An antibody Fv against a Streptomyces PASTA domain-containing protein

The surface our binder covers is a patch of strands, loops and a short helix, rich in acidic side chains, with a few hydrophobic ones among them. It belongs to a PASTA domain-containing protein from Streptomyces, of which we may be seeing just one domain.

The target sequence: MAEVSPGVGKQVGTGDTVTLTLSKGPVMVEVPDVVGESVDEATRRLEAAGFEVEEDRGILGFFADEVKGQSVDGGDTAPKGSKITIEIG

The starting Fv: VH: EVKLVESGGGLVQPGGSLRLACATSGFKFGLLSFSWVRQPPGKALEWLGFIRRKKYGETTEYSASVKGRFTISRDNSQSSLYLQMNTLRAEDSATYYCARVNVFYGNIFLYWGQGTLVTVSA VL: DIVMTQSPSSLAVSAGEKVTMNCKSSQSLFDINKQKNYLAWYQQKPGQSPKLLIYWASTRHSGVPDRFTGSGSGTDFALTISSVQAEDLAVYYCKQSYSGMTFGGGTKLEIK

Folding the sequences together gives this model.
Amino acid sequence: MAEVSPGVGKQVGTGDTVTLTLSKGPVMVEVPDVVGESVDEATRRLEAAGFEVEEDRGILGFFADEVKGQSVDGGDTAPKGSKITIEIG
Amino acid sequence: EVKLVESGGGLVQPGGSLRLACATSGFKFGLLSFSWVRQPPGKALEWLGFIRRKKYGETTEYSASVKGRFTISRDNSQSSLYLQMNTLRAEDSATYYCARVNVFYGNIFLYWGQGTLVTVSA
Amino acid sequence: DIVMTQSPSSLAVSAGEKVTMNCKSSQSLFDINKQKNYLAWYQQKPGQSPKLLIYWASTRHSGVPDRFTGSGSGTDFALTISSVQAEDLAVYYCKQSYSGMTFGGGTKLEIK
Repeated sequence: MAEVSPGVGKQVGTGDTVTLTLSKGPVMVEVPDVVGESVDEATRRLEAAGFEVEEDRGILGFFADEVKGQSVDGGDTAPKGSKITIEIG
Repeated sequence: EVKLVESGGGLVQPGGSLRLACATSGFKFGLLSFSWVRQPPGKALEWLGFIRRKKYGETTEYSASVKGRFTISRDNSQSSLYLQMNTLRAEDSATYYCARVNVFYGNIFLYWGQGTLVTVSA
Repeated sequence: DIVMTQSPSSLAVSAGEKVTMNCKSSQSLFDINKQKNYLAWYQQKPGQSPKLLIYWASTRHSGVPDRFTGSGSGTDFALTISSVQAEDLAVYYCKQSYSGMTFGGGTKLEIK
């Protein structure tokens, strides 16, 4: 069992035994705040941060381009590669 | 770790004023909206109002029961939410909670503080 | 303002029993654009702050056990616990967020 290094989670990701501190859970990544942005910009920023993006549109959101909400609030963390849903319209 | 902590509760006389604070940490305060909720001892939860995030101008809305007497404000530089309560009455005696609002799930309260007790008594 | 009425005000059941509690709003909570009801359920255990159980009337929040089921639409909503556990001792509140916000009066669940 590897000893936890100082700092958050740990900065070690090498191939030696120190990497065992990273085997306990998913990599957590900060979710960008995309409320108020266009769908294209929001999608680009979320994908660049390592998330899958899903759109949730109401009937009137068919023609809308503004993100009104996101399933994980901006500034919170979520597992890398996980799905973030954005509400349009 | 998302954390909200209310403070400023205590004993106050009818007609008096009190200012509650909600200190927050573990998230980016300015990006989010907040609400105040109270609960008289042994009674139901009562929504008091909310304040919108910085991007939406930090506008407020209030329940009819406190409109004109209570004011919600925020200080984004100190990651803190406030409730100014004026012209207090016995029926304002309650535990007061602050809560973080999530819009995506329908304006629900995912994170709550532990509450601060306000007692209005002669 | 939207009035929220919960019933019954309290009930007591044995562990393992099924319970259903009701929440009625004075006007529809259904949003035609979103195709969703602005209705949530919160659980408040003794001495604790409330916790979210159900949003959009019928969607369980992450980590909420499958025994909790929200149902209903428009003005009539229900929370069902399919097999009550001892830790379900709490007061349950519905809340509308369609126009302002309003909590119901609560349903107190006791375990015999």

Every structure and binding effect here, however plausible, is computed rather than measured. Numbering is sequential along each chain. Binder residues carry VH or VL, and all others belong to the target.

At the outset, VH lays basic side chains against Glu30, Asp33, Asp73 and Asp76, while its CDR-H3 rests on the stretch from Gly69 to Ser71. CDR-L1 of VL reaches Glu87 and the helix at Ile59. Each trial is compared with the parent sequence, the best design so far.

Trial 1. VH Arg53His with VH Lys55Trp appears, in prediction, to impair binding severely. In the parent, these CDR-H2 residues form salt bridges with Asp33, and VH Lys55 also hydrogen-bonds to the Val35 backbone. The variant has no reliable placement on the target. Histidine is mostly neutral and tryptophan uncharged, so Asp33 probably loses its partners. We keep the parent.

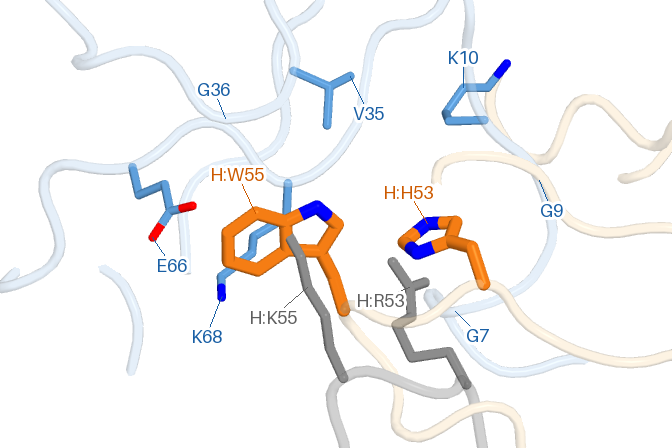
VH Arg53His and VH Lys55Trp near Val35, Gly36 and Lys68, with old side chains gray, new ones orange and target residues blue. These views use one predicted model apiece and draw its polar contacts as dashes; the text goes by what most predictions agree on, which may be fewer bonds.

Trial 2. The combination of VH Leu31Asn, VH Arg100Ile and VH Asn102Ile is worth a look, because it greatly weakens predicted binding. VH Leu31 normally lies against Asp33 and Gly74, VH Arg100 pairs with Asp73 and Asp76, and VH Asn102 hydrogen-bonds to Asp73. Again the binding geometry is unresolved. Offering hydrocarbon to carboxylates is a likely problem, though we cannot separate the changes.

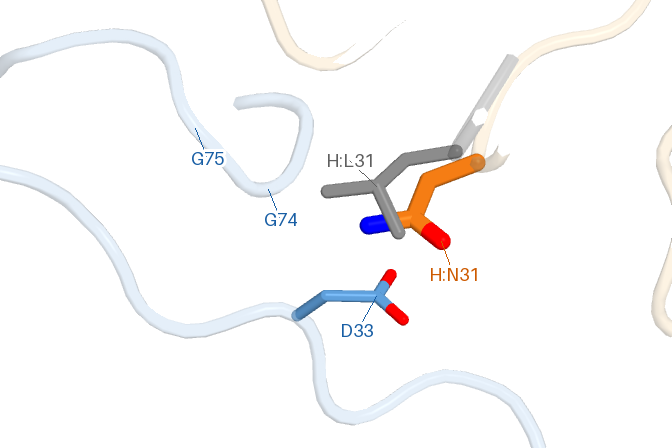
VH Leu31Asn, overlaid on the parent pose, with Asp33, Gly74 and Gly75.

Trial 3. As for VH Tyr105Arg with VL Asn33Ile, the binder ends up binding worse in the model. VH Arg105 retains the hydrogen bond to the Ser71 backbone but loses the tyrosine's packing there. VL Ile33 keeps the backbone-to-backbone bond with Ile59, yet gives up the asparagine's other bonds to the Ile59 and Leu60 backbone and its packing against Gly58 and Leu60. Isoleucine has no amide to offer, which may matter here.

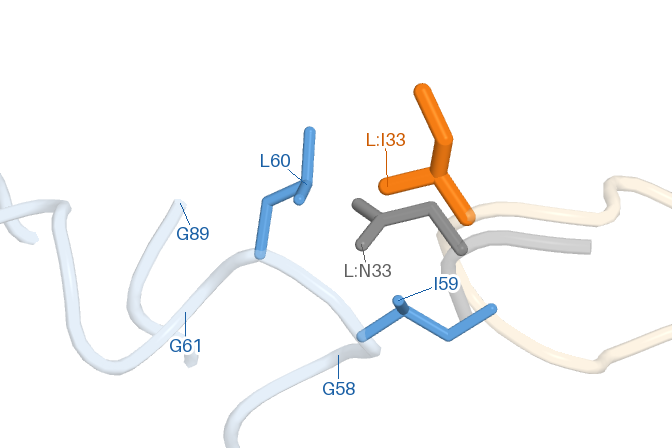
VL Asn33Ile beside Gly58, Ile59 and Leu60.

Trial 4. Together, VH Leu31Trp, VH Asn102Ser and VH Phe104Leu appear to impair modelled binding greatly. The parent's VH Phe104 spreads across Gly69, Gln70, Ser71, Thr85 and Glu87. Leucine may cover that surface poorly, serine may fall short of Asp73, and tryptophan may crowd Asp33 and Gly74. With no dependable pose, these remain guesses.

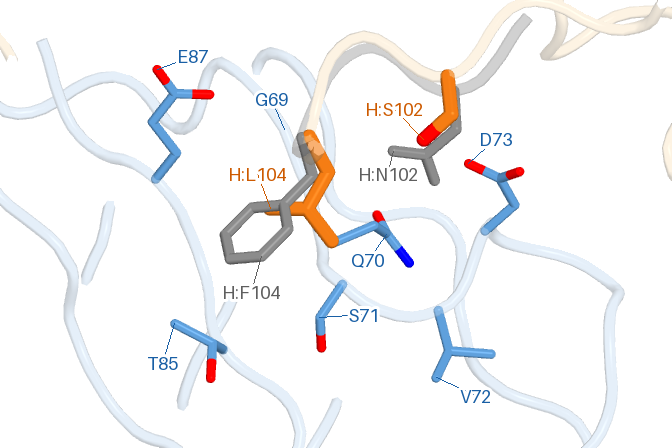
VH Phe104Leu and VH Asn102Ser, overlaid on the parent pose, near Gln70, Ser71, Asp73 and Glu87.

Trial 5. VH Leu32Met is worth a look, because it improves predicted binding. This CDR-H1 position sits against Asp73 before and after, and VH Phe104 actually loses touch with Gly69, so the contacts don't explain the gain. Perhaps the flexible, unbranched methionine fits more comfortably. We carry it forward in the parent sequence.

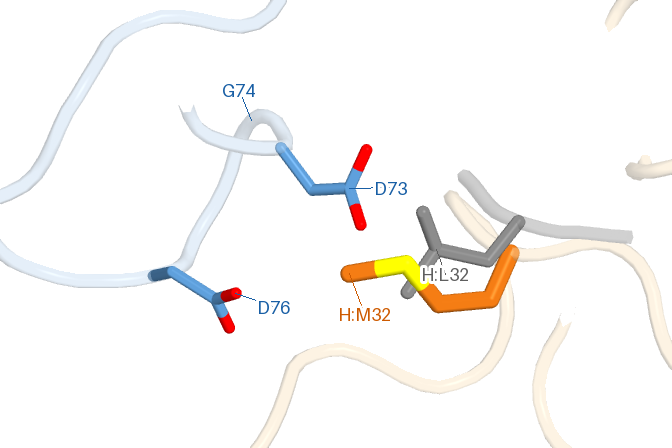
VH Leu32Met beside Asp73, Gly74 and Asp76.

Trial 6. With VH Lys28Pro, VH Asn102Arg and VL Lys34Arg, the binder is expected to bind worse. VH Arg102, replacing an asparagine that now only grazes Asp73, forms a salt bridge there and bonds to the Ser71 backbone. VL Arg34 keeps Glu87 and adds Asp56 and the backbone of Ile88 and Gly89, while VL Lys36 loses its bridge to Asp56. VH Pro28 still touches Gly75 but cannot pair with Glu30, a loss that may outweigh the additions.

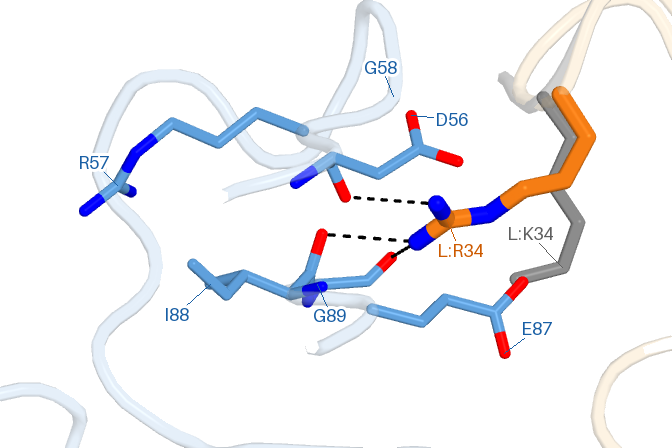
VL Lys34Arg among Asp56, Glu87, Ile88 and Gly89.

Trial 7. VH Lys28Pro with VH Leu110Val appears to impair computed binding severely. The Glu30 salt bridge goes again, and the binder shifts, bringing VH Phe104 onto Gly69 and parting VL Lys36 from Asp56. VH position 110 has no stable target contact with either side chain. I suspect the proline, which removes a charge and constrains CDR-H1, but it is not tested alone.

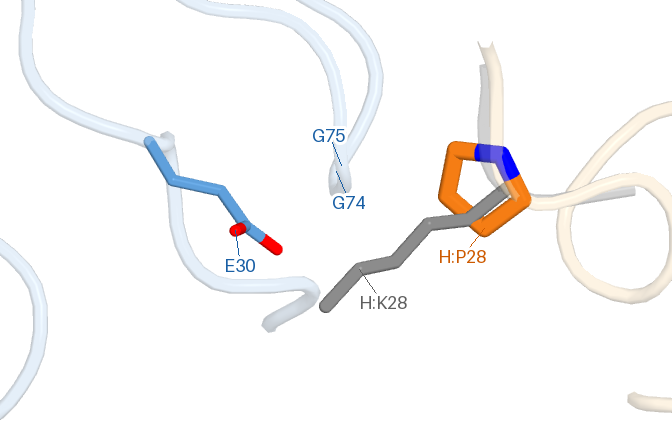
VH Lys28Pro near Glu30, Gly74 and Gly75.

Trial 8. VH Phe104Tyr with VL Asn33Thr is worth a look, because it weakens predicted binding. The tyrosine covers the same residues as phenylalanine, and its hydroxyl finds no hydrogen bond to the target. VL Thr33 keeps the backbone-to-backbone bond with Ile59 and touches Leu60, but loses Gly58 and the other backbone bonds. Threonine, though polar, may lack the asparagine's reach.

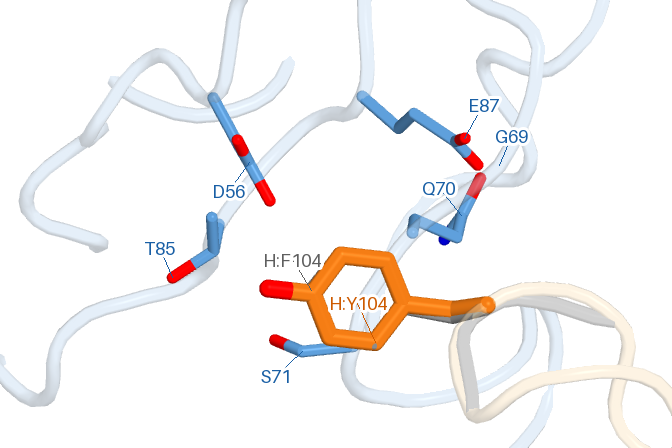
VH Phe104Tyr against Gln70, Ser71, Thr85 and Glu87.

Trial 9. As for VH Phe27Leu, VH Tyr56His and VH Phe104Trp, the modelled binder ends up binding far worse. VH position 27 loses its faint contact with Asp76, VH His56 only brushes Val35, and VH Trp104 trades Glu87 for Gly69. Although VH Lys55 gains packing on Asp33, VH Met32 leaves Asp73, VH Tyr105 loses its hydrogen bond and VL Asn33 leaves Gly58. The altered side chains seem to loosen the fit broadly.

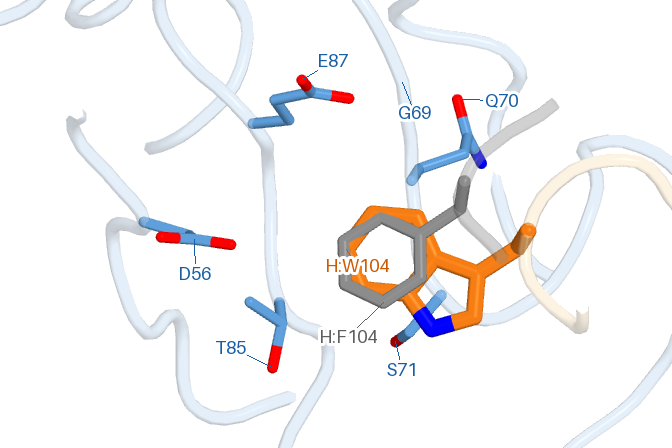
VH Phe104Trp with Gly69, Gln70, Ser71, Thr85 and Glu87.

Trial 10. VH Val101Leu with VL Ile32Phe appears to have essentially no effect on predicted binding. Before and after, these positions merely skim Asp73 and Ile59, respectively. The extra bulk apparently finds nothing to fill, and the parent stays.

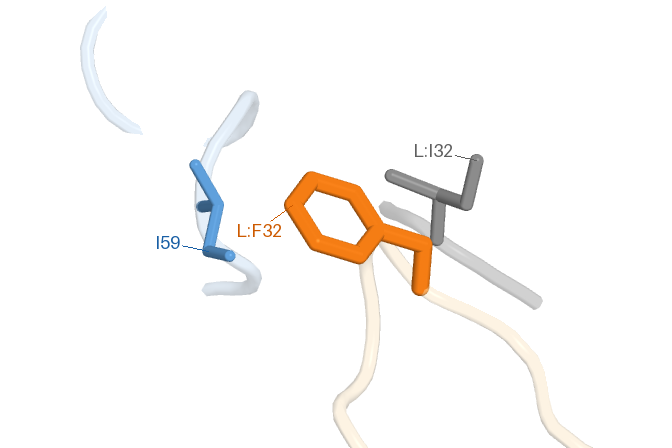
VL Ile32Phe beside Ile59.

Trial 11. VH Tyr56Phe with VH Asn102Lys is worth a look, because it strengthens modelled binding. VH Phe56 preserves the packing against Val35, suggesting that the hydroxyl is dispensable. VH Lys102 turns a marginal contact with Asp73 into a salt bridge, a natural match for this acidic loop. Elsewhere, VH Phe104 regains Gly69 and VL Lys36 releases Asp56. The changes share the credit, and both enter the parent sequence.

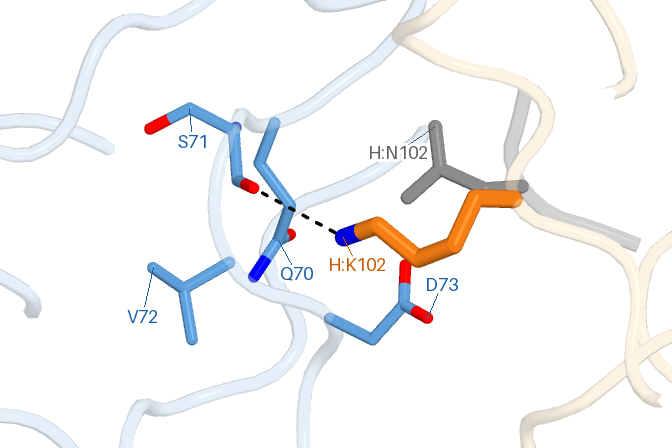
VH Asn102Lys near Ser71, Val72 and Asp73.

Trial 12. With VH Arg100Phe and VL Asn33Arg, the binder is predicted to bind far worse. Phenylalanine cannot replace the salt bridges to Asp73 and Asp76, and arginine may be too long for the asparagine's place against the helix backbone. No trustworthy pose emerges, as in trial 2, which also removes VH Arg100.

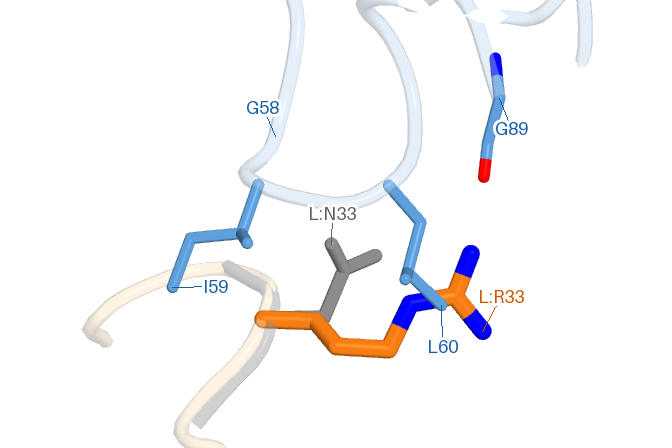
VL Asn33Arg, overlaid on the parent pose, beside Gly58, Ile59 and Leu60.

Trial 13. VH Phe104Met appears to impair binding in the calculation. Methionine touches all the same target residues, and VL Lys34 gains packing against Glu87, but neighboring VH Tyr105 loses its bond to the Ser71 backbone. This change stands alone, so we can infer that the phenyl ring offers something more, perhaps a flat, rigid shape that steadies CDR-H3.

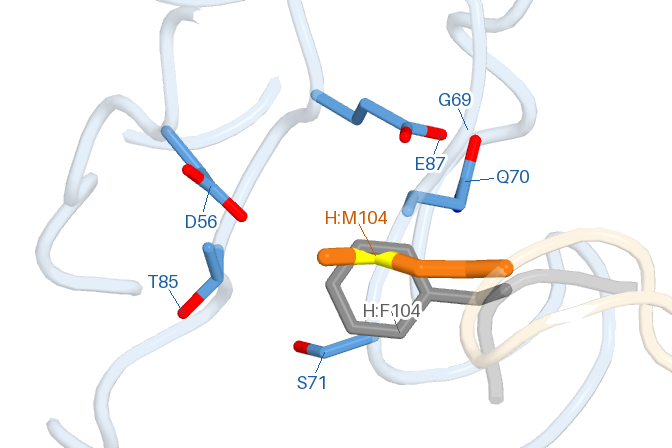
VH Phe104Met against Gly69, Gln70, Ser71, Thr85 and Glu87.

Trial 14. VH Phe27Tyr is worth a look, because it reduces predicted binding. The ring goes from grazing Asp76 to resting on Gly75. Meanwhile VH Met32 loses Asp73, VH Phe104 loses Glu87, and VL Asn33 loses its backbone-to-backbone bond with Ile59. As leucine here also accompanies the loss of the VH Met32 contact, phenylalanine may help position CDR-H1.

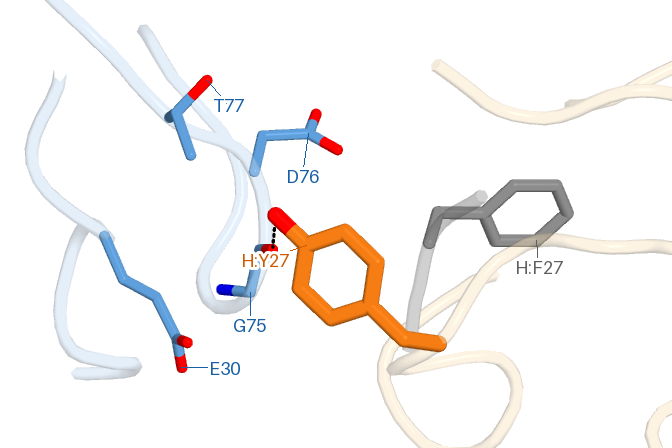
VH Phe27Tyr near Glu30, Gly75 and Asp76.

Trial 15. As for VH Leu110Val, VL Tyr38Leu and VL Tyr98Phe, the binder ends up binding better in the model. None holds a steady target contact before or after, and VL Asn33 even loses its backbone-to-backbone bond with Ile59. The contacts leave the gain unexplained, though the loops may be repacking. All are carried forward, and the valine's presence here strengthens our suspicion of the proline in trial 7.

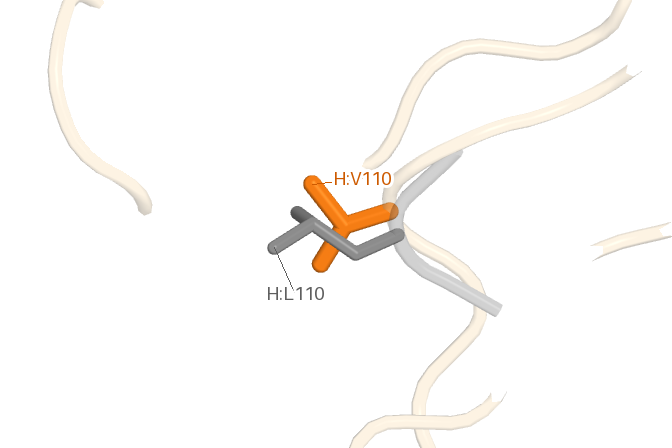
VH Leu110Val, with no target residue close enough to draw.

Trial 16. VH Lys28Arg with VH Phe104Trp appears to impair predicted binding. The arginine keeps the Glu30 salt bridge and the Gly75 contact, and adds packing against Glu30. Tryptophan again exchanges Glu87 for Gly69, and VH Tyr105 stops packing against Ser71. The larger ring is the likelier cause, since it may displace its neighbor.

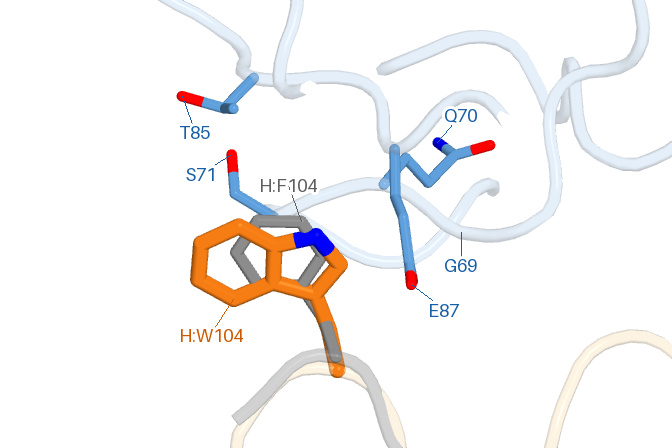
VH Phe104Trp with Gly69, Gln70, Ser71, Thr85 and Glu87.

Our best design is therefore that of trial 15, with a confidently modelled interface and far better predicted binding than the start. It carries VH Leu32Met, VH Tyr56Phe, VH Asn102Lys, VH Leu110Val, VL Tyr38Leu and VL Tyr98Phe.

Its sequence: VH: EVKLVESGGGLVQPGGSLRLACATSGFKFGLMSFSWVRQPPGKALEWLGFIRRKKFGETTEYSASVKGRFTISRDNSQSSLYLQMNTLRAEDSATYYCARVKVFYGNIFVYWGQGTLVTVSA VL: DIVMTQSPSSLAVSAGEKVTMNCKSSQSLFDINKQKNLLAWYQQKPGQSPKLLIYWASTRHSGVPDRFTGSGSGTDFALTISSVQAEDLAVYYCKQSFSGMTFGGGTKLEIK

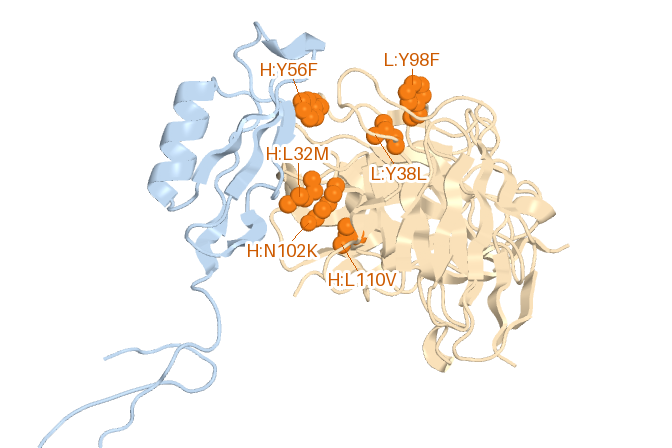
The whole final complex, with the target pale blue, the binder pale orange and side chains that differ from the start as orange spheres.

So what does this target want? The predictions favor positive charge facing its acids: VH Lys28 at Glu30, VH Arg53 and VH Lys55 at Asp33, VH Arg100 at Asp73 and Asp76, and VL Lys34 at Glu87. VH Lys102 suits this pattern, although its salt bridge is not evident in the final model.

For packing, they favor VH Phe104 across Gln70, Ser71, Thr85 and Glu87, VH Tyr105 at Ser71, VH Phe56 on Val35, VH Leu31 by Gly74 and VH Met32 against Asp73. The helix backbone at Ile59 and Leu60 seems best served by the small amide of VL Asn33.

They argue against stripping those charges, putting proline at VH position 28, or replacing VH Phe27, VH Phe104 or VL Asn33, though only the two phenylalanines are tested by single changes. Extra contacts alone do not promise better predicted binding, so preserve this arrangement and explore modest changes around it.